Mutations at a modelled interface between a minibinder and the glycine cleavage system protein GcvH

A tryptophan on a helix of the target dominates the site studied here, with a second tryptophan close to the chain's end beside it and a short strand carrying serine, phenylalanine and glutamate along one edge. The target is the bacterial glycine cleavage system protein GcvH, which carries the reaction intermediate between the enzymes of that system on a lipoyl group. The binder is a minibinder of 89 residues. Every structure and every outcome below was computed by a structural model, not measured, so the effects described are plausible but untested.

Target sequence: MTTQHQMVFPQDLKYSKDHTWVRVDEDRATVGITDFAQSWIGDLVSIDLFEEGCEIKPSSLFGILETSKVSFELYSPIGGTIIQRNHKLREQITLINDEPCEGGWMIVLRMMNILDLTSLMDANTYKDYIKSWGYVEEEDR

Starting binder sequence: MDIIEEVAEYATEEVEKIEEKYGKEDEDGEKYVYLKVYVDDGIISLVMYIREGASVKEIKETMKELSEFLDELEEKYPEVDFKIIAKYV

Backbone model:
């Protein structure tokens, strides 16, 4: 009896070295953390996100993710203005663990400069990148 | 002597022991997961830096031991504020 979680890296996302993802729709970008990042953070208790209207730069802090003991700083892969926060996370923080690339999204930005995307990785590149972080893809072998 | 400074020195010594216990090293002998202690505005922060190449097992074991040490610090020095911060580098 084996229940193994397979990590998911959707092909429509762009990925950062800080283990965030971006889903782009025209001038809007949705941001969250990757399945890799959530897999070792552990049990989450809360999240504190910057408010709508805040302008942020690439690689700037946009929030703090909390376990019972450890704070994890959240850095945005791109710059822009925060236009939406995922208010569901206050009541359902486990969405980040269970659906990191879907219901576990964190903020929506209106992008300031689309050239910010040029420094990000596609899914295959990100999967190769996290191998250097010790990631080993689990297989039936 | 300032209690915060004394506690920070103690914490630095103890996190170095934790780091030595779990450290995988690169070709140059540098750790993939390493620990630093900082004081800012009266808060003592135990910072875990995670380099490219760190294993998930090493990260989890280090965080667990840091969390246990944090509990010990909070019990021994209830007047001091502590936190653990994890950062990718």
């Amino acid at each position: 009896m084996t229940t193994q979680h397979q990590m998911v890296f959707p092909q429509d996302l762009k990925y950062s070295k800080d283990h965030t993802w971006v889903r782009v729709d025209e001038d809007r970008a949705t941001v969250g953390i990757t399945d890799f990042a959530q897999s070792w953070i552990g049990d989450l208790v809360s999240i504190d996100l910057f408010e709508e209207g805040c302008e942020i730069k690439p690689s700037s802090l946009f929030g703090i993710l909390e376990t019972s003991k450890v704070s994890f700083e959240l850095y945005s892969p791109i710059g822009g203005t925060i236009i939406q926060r995922n208010h569901k996370l206050r009541e359902q923080i486990t969405l980040i663990n269970d659906e990191p690339c879907e219901g576990g999204w964190m903020i929506v930005l209106r992008m300031m400069n689309i050239l910010d995307l040029t420094s990000l990785m596609d899914a295959n590149t990100y999967k190769d990148y996290i191998k250097s972080w010790g990631y080993v893809e689990e297989e039936d072998r | 002597m300032d209690i915060i400074e004394e506690v920070a020195e103690y914490a630095t010594e103890e996190v170095e022991k934790i780091e030595e216990k779990y450290g995988k090293e690169d070709e140059d002998g540098e750790k993939y997961v390493y620990l630093k202690v900082y004081v800012d505005d009266g808060i003592i922060s135990l910072v875990m830096y995670i380099r490219e190449g760190a294993s998930v097992k090493e990260i989890k074991e280090t965080m667990k031991e840091l969390s246990e040490f944090l509990d010990e610090l909070e019990e021994k020095y209830p007047e001091v504020d502590f936190k653990i911060i994890a950062k990718y580098v």

The dominant tryptophan is the target's Trp40, and its neighbour is Trp133. In the starting design, the binder met them with Ile50 on its second strand, Val56, Ile59, Lys60 and Met63 on its second helix, and Tyr88 on its third strand. Elsewhere on the target, Lys69 lay against the binder's Ser67 and Leu70 and formed a salt bridge with its Asp71. The third strand of the binder ran along the target's Ser71, Phe72 and Glu73, with backbone hydrogen bonds from Ile84 and Ala86 to Ser71 and a salt bridge from Lys87 to Glu73. The loop before the second helix reached Tyr129, Ser132 and Trp133 through Glu52. Each trial below was compared with the running best, which at first was this starting design.

The first trial made the mutation Ala54→Val, in the loop before the second helix. Alanine had only grazed the target's Ser132, Trp133 and Gly134. The variant was predicted to bind about as well as the running best, which therefore stayed as it was. Valine did pack against Trp133, as a larger nonpolar side chain might, but the binder's Ile50 lost its contact with Trp40, and the two changes may have offset each other.

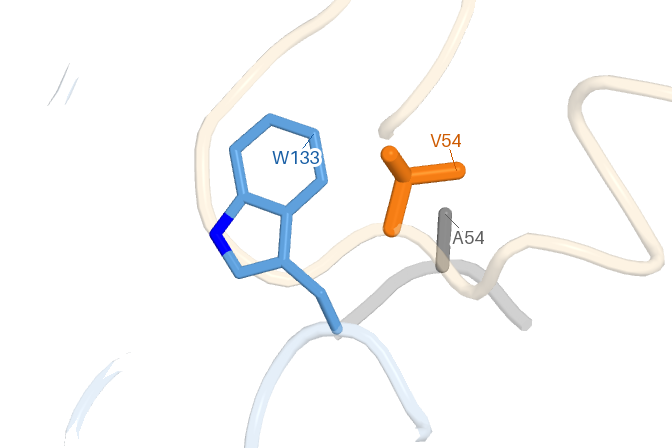
Close-up of Ala54→Val, with the old side chain in gray, the new one in orange and the target's Trp133 in blue. These views use one predicted model apiece and draw its polar contacts as dashes; only those that persist from model to model count as bonds in the text.

The next trial combined Ser55→Asn + Ala86→Val + Tyr88→Phe. Ser55, in the same loop, had made slight contact with Trp133 and Gly134. Ala86 had packed against Phe72 and held Ser71 through its backbone, while Tyr88 had lain against Asp18, His19, Trp40 and Trp133. Together the mutations were expected to make no real difference, and none was kept. Asn55 and Val86 reproduced the earlier contacts, and Phe88 lost only Asp18, perhaps because it lacks tyrosine's polar hydroxyl.

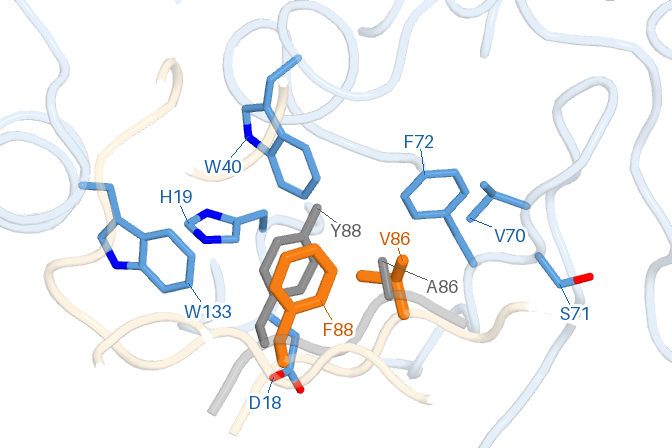
Close-up of Tyr88→Phe and Ala86→Val, with the target's Asp18, His19, Trp40, Val70, Ser71, Phe72 and Trp133.

Glu52→Asp was tried next, in the loop before the second helix. Glutamate had packed against Tyr129, Ser132 and Trp133 and made a hydrogen bond to Ser132. The variant was a better predicted binder and became the new running best, so Asp52 was carried forward. The aspartate formed a salt bridge with the target's Lys17 and a hydrogen bond to Tyr129, which it also packed against. The likely reason is that the shorter acid kept its negative charge but found an oppositely charged partner. Around it, Val56 gained contact with Trp133 and Ile50 lost Trp40.

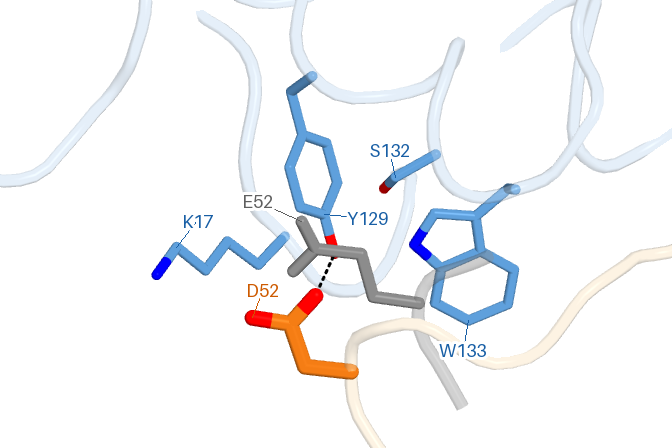
Close-up of Glu52→Asp, with the target's Lys17, Tyr129, Ser132 and Trp133.

The following trial made Arg51→Lys, at the end of the second strand. Arginine had come only marginally near Trp133. No change in binding was predicted, and Arg51 was retained. Lysine sat in the same marginal contact, and since both side chains are long and positively charged, a neutral result is unsurprising.

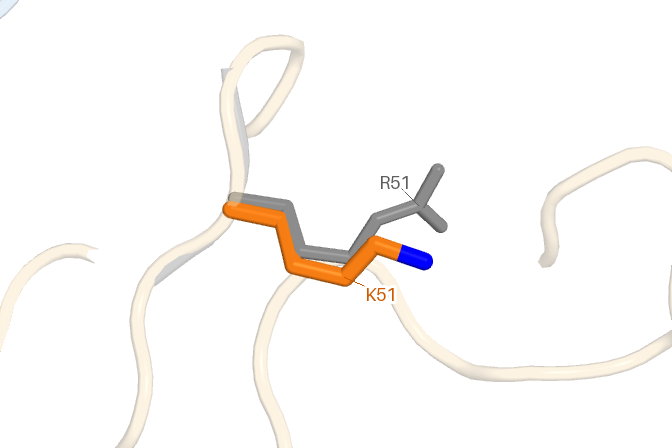
Close-up of Arg51→Lys, where no target residue is close enough to be drawn.

Met63→Trp came next, on the second helix, where methionine packed against the target's Phe72. This mutation was expected to hurt binding badly, and the running best was left alone. The model no longer placed the binder on the site with any confidence, so there are no new contacts to read. Tryptophan is much bulkier than methionine, and a lack of room for it is a reasonable inference, though not one the contacts can confirm.

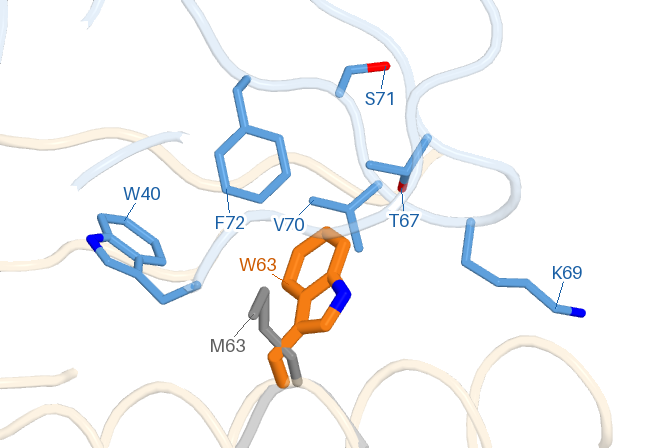
Close-up of Met63→Trp, the variant laid onto the earlier design's pose, with the target's Trp40, Thr67, Lys69, Val70, Ser71 and Phe72.

In the next trial, Leu70→Phe altered a position further along the second helix, where leucine made only light contact with the target's Lys69. The variant was a poorer predicted binder, and Leu70 stayed. Phenylalanine did pack against Lys69, yet Ser67 lost its own contact with that lysine and Val56 lost Trp133. The larger ring may have cost more around it than it gained.

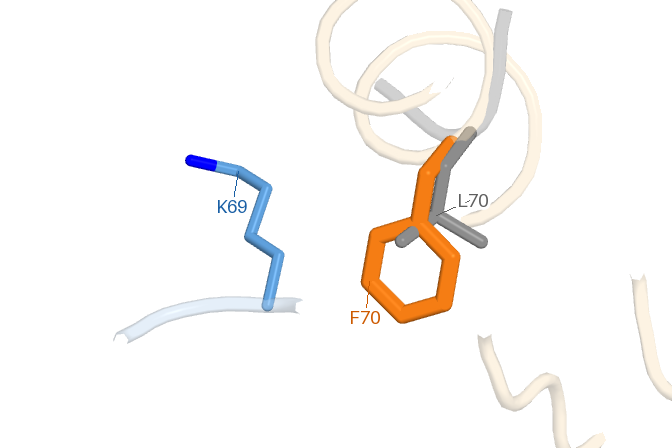
Close-up of Leu70→Phe, with the target's Lys69.

Asp52→Val returned to the loop position changed earlier. Aspartate there held Lys17 through a salt bridge and Tyr129 through a hydrogen bond and packing. The replacement was predicted to weaken binding severely, and Asp52 remained in the running best. Valine still packed against Tyr129, but both polar links were gone. An uncharged, nonpolar side chain has nothing to offer a lysine, which probably explains much of the loss.

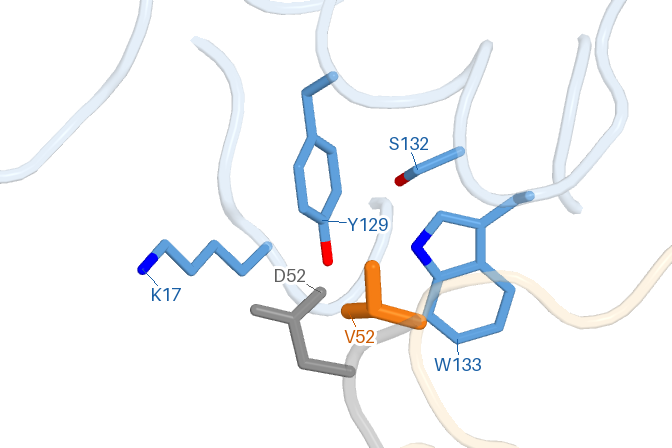
Close-up of Asp52→Val, with the target's Lys17, Tyr129, Ser132 and Trp133.

The trial after that tested Lys87→Asn, on the third strand. Lysine had packed against the target's Glu73 and formed a salt bridge with it. Asparagine made for a far poorer predicted binder, and Lys87 was kept. The new side chain scarcely met Glu73. It is polar but carries no charge, so losing the attraction between opposite charges is the likely cause. Ile50 regained Trp40 in this model, while Val56 lost Trp133.

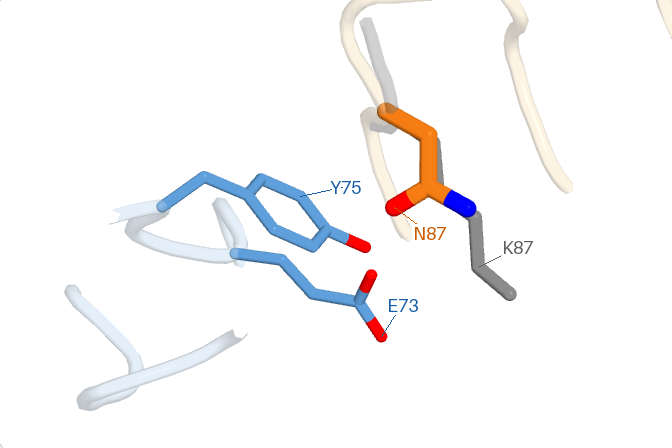
Close-up of Lys87→Asn, with the target's Glu73 and Tyr75.

Tyr88→Leu was made one residue along the same strand. Tyrosine packed against the target's Asp18, His19, Trp40 and Trp133. The variant was a better predicted binder, and Leu88 entered the running best alongside Asp52. Leucine nevertheless kept only the contact with Asp18, and the neighbouring Ile85 lost its packing against Glu73. The listed contacts therefore do not explain the gain. They show only that this position did not need an aromatic ring.

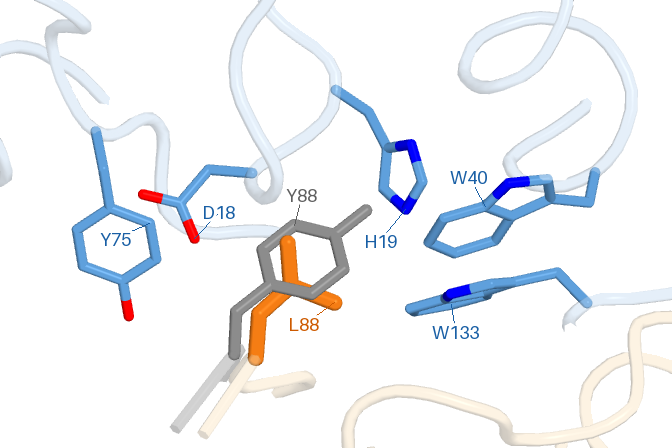
Close-up of Tyr88→Leu, with the target's Asp18, His19, Trp40, Tyr75 and Trp133.

Next, Lys36→Glu reversed a charge on the binder's first strand, at a residue with no lasting contact with the target. Predicted binding held level, and Lys36 was retained. Glu36 did not touch the target either. A salt bridge between the binder's Glu74 and the target's Lys69 disappeared in this model, apparently without much consequence.

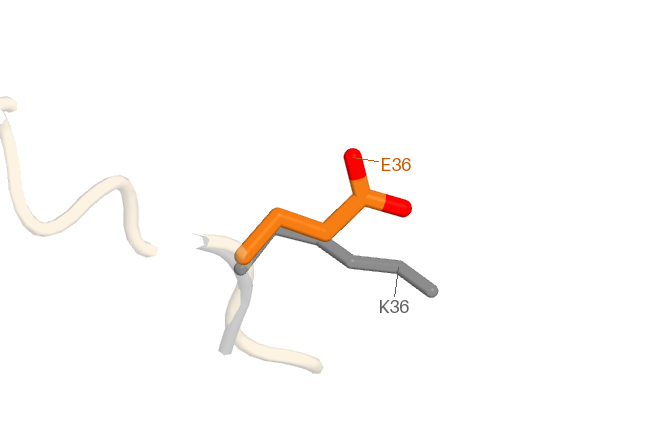
Close-up of Lys36→Glu, where no target residue is close enough to be drawn.

A combined trial followed, with Leu70→Tyr + Asp71→Ala + Ala86→Leu. Leu70 had brushed Lys69, Asp71 had formed a salt bridge with that same lysine, and Ala86 had packed against Phe72 while its backbone bonded to Ser71. The set was expected to be strongly harmful, and all three mutations were dropped. The model gave no trustworthy placement on the site, so the new side chains cannot be assessed. Losing the negative charge opposite Lys69 may have contributed, but the trial cannot divide the blame among the three.

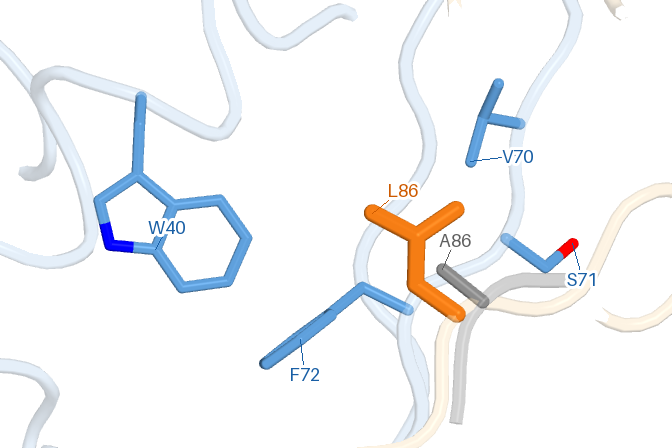
Close-up of Ala86→Leu, with the target's Trp40, Val70, Ser71 and Phe72.

Ile85→Met was then tried on the third strand, where isoleucine had come to make only slight contact with Ser71. The variant was predicted to be an equal of the running best, which did not change. Methionine packed against both Ser71 and Glu73. Those added contacts brought no visible benefit, perhaps because a nonpolar side chain gains little beside polar and charged ones.

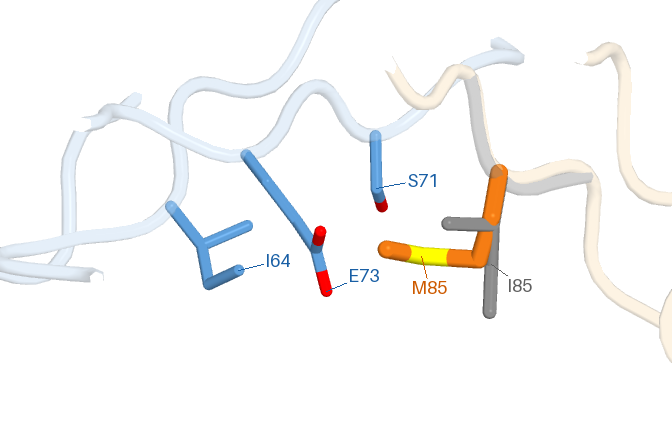
Close-up of Ile85→Met, with the target's Ile64, Ser71 and Glu73.

Ser67→Val changed the second helix where serine packed against the target's Lys69. Little difference was expected in binding, and Ser67 stayed. Valine also packed against Lys69, while Lys60 lost its contact with Trp40. Evidently the small polar group of serine was not essential here.

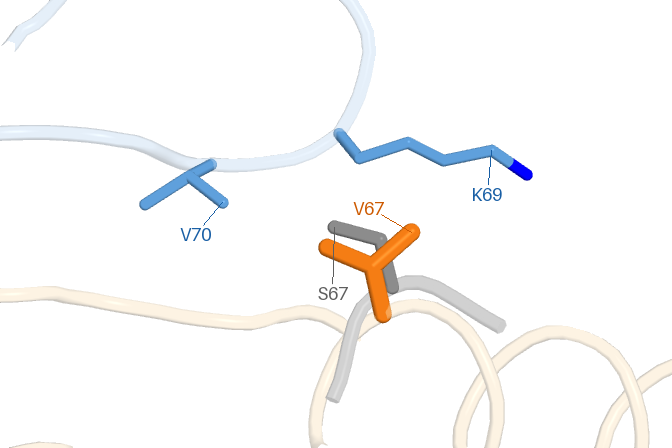
Close-up of Ser67→Val, with the target's Lys69 and Val70.

The next trial made Ser45→Glu on the second strand, at a residue without steady contact with the target. The computed ranking was essentially unmoved, and Ser45 was retained. Glu45 made no steady contact either, which fits a neutral result.

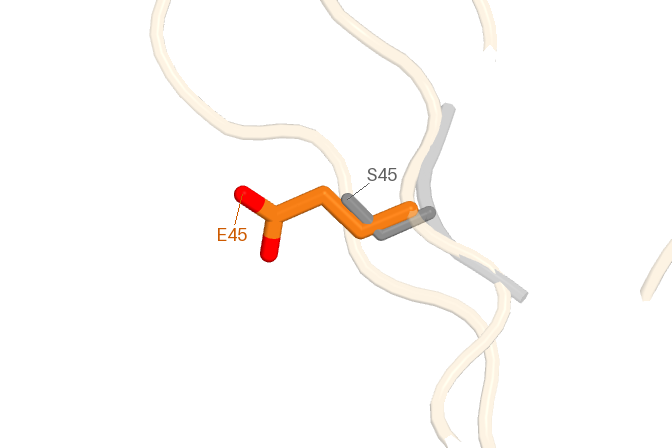
Close-up of Ser45→Glu, where no target residue is close enough to be drawn.

Met1→Ser + Ser45→Glu + Ser55→Asn were then made together. Met1 and Ser45 had no steady contact with the target, and Ser55 lightly touched Trp133. The combination was expected to help, and all three mutations joined Asp52 and Leu88 in the running best. Asn55 lightly touched Gly134 as well as Trp133, the other two new residues stayed clear of the target, and Glu74 lost its salt bridge with Lys69. Ser45→Glu had shown no clear effect alone, so it does not account for the gain by itself. The contacts do not settle whether the other mutations or the combination mattered.

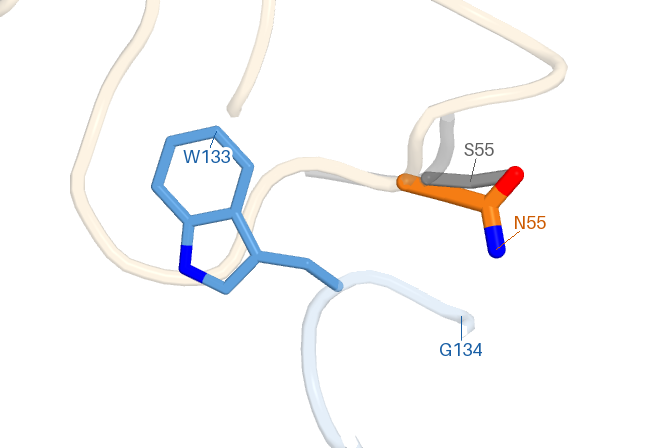
Close-up of Ser55→Asn, with the target's Trp133 and Gly134.

Val15→Thr was tested on the first helix, away from any steady contact with the target. It was neither a better nor a clearly poorer predicted binder, and Val15 was kept. Threonine made no steady contact with the target, so the interface offered little reason for a change.

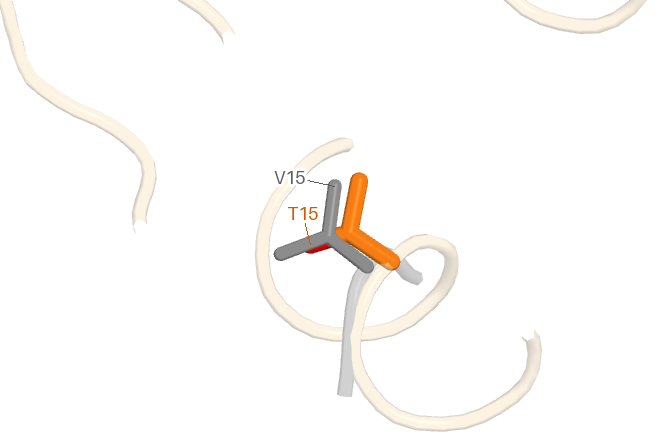
Close-up of Val15→Thr, where no target residue is close enough to be drawn.

Lys87→His revisited the third strand, where lysine packed against Glu73 and paired with it in a salt bridge. The mutation was expected to hurt, and Lys87 stayed in place. Histidine made a hydrogen bond to Glu73 but no salt bridge. Because histidine is often uncharged near neutral pH, a weaker attraction to glutamate is the probable reason. Nearby, Ala86 lost a backbone hydrogen bond with Glu73, and Leu88 exchanged Tyr75 for Trp133.

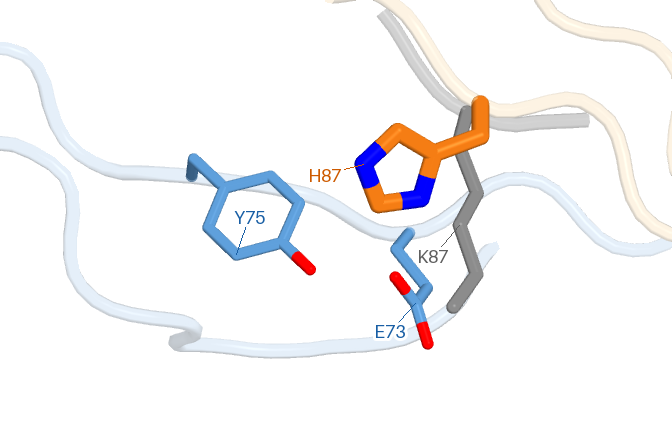
Close-up of Lys87→His, with the target's Glu73 and Tyr75.

The overall best design was thus the starting binder with Met1→Ser + Ser45→Glu + Glu52→Asp + Ser55→Asn + Tyr88→Leu. It was a far better predicted binder than the starting design, and the model placed its interface with confidence.

Final binder sequence: SDIIEEVAEYATEEVEKIEEKYGKEDEDGEKYVYLKVYVDDGIIELVMYIRDGANVKEIKETMKELSEFLDELEEKYPEVDFKIIAKLV

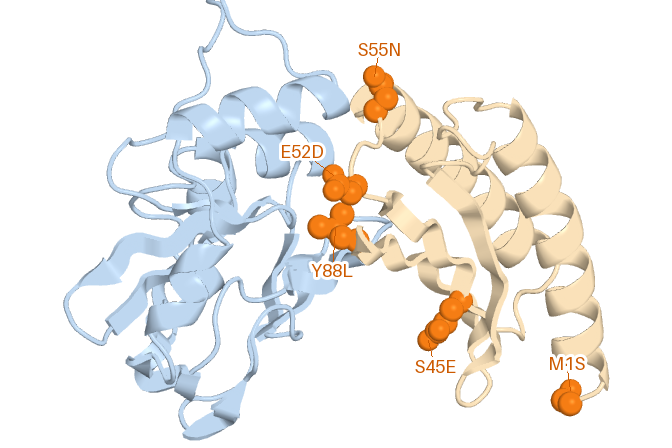
The whole final complex, with the target in pale blue, the binder in pale orange and the side chains that differ from the start as orange spheres.

For this target, the predictions favor a binder that places nonpolar side chains against the two tryptophans and matched charges around them. In the final model, Ile50, Val56 and Ile59 of the binder covered Trp40 and Trp133, although these three were never mutated, so their importance is inferred from contact alone. Position 52 called for a short acid: aspartate, facing Lys17 and Tyr129, was favored over glutamate and strongly over valine. Position 87 called for lysine opposite Glu73, since histidine was predicted to be worse and asparagine much worse. Asp71 also paired with Lys69 and seems worth keeping, but its removal was tried only in company.

On the second helix, the predictions warn against large aromatic side chains. Tryptophan at position 63 was strongly disfavored and phenylalanine at position 70 was disfavored, while tyrosine at 70 appeared only in a harmful combination. At position 86, the small alanine, whose backbone holds the target strand, is the safe choice: valine was tolerated in a neutral set, and leucine belonged to that same harmful combination. Position 88 favored leucine over tyrosine for reasons the contacts leave open. Extra contact was no guarantee of a gain, as valine at 54, phenylalanine at 70 and methionine at 85 all showed. Away from the target, single changes at positions 15, 36 and 45 made little predicted difference, and the benefit of changing positions 1, 45 and 55 together cannot be assigned to any one of them.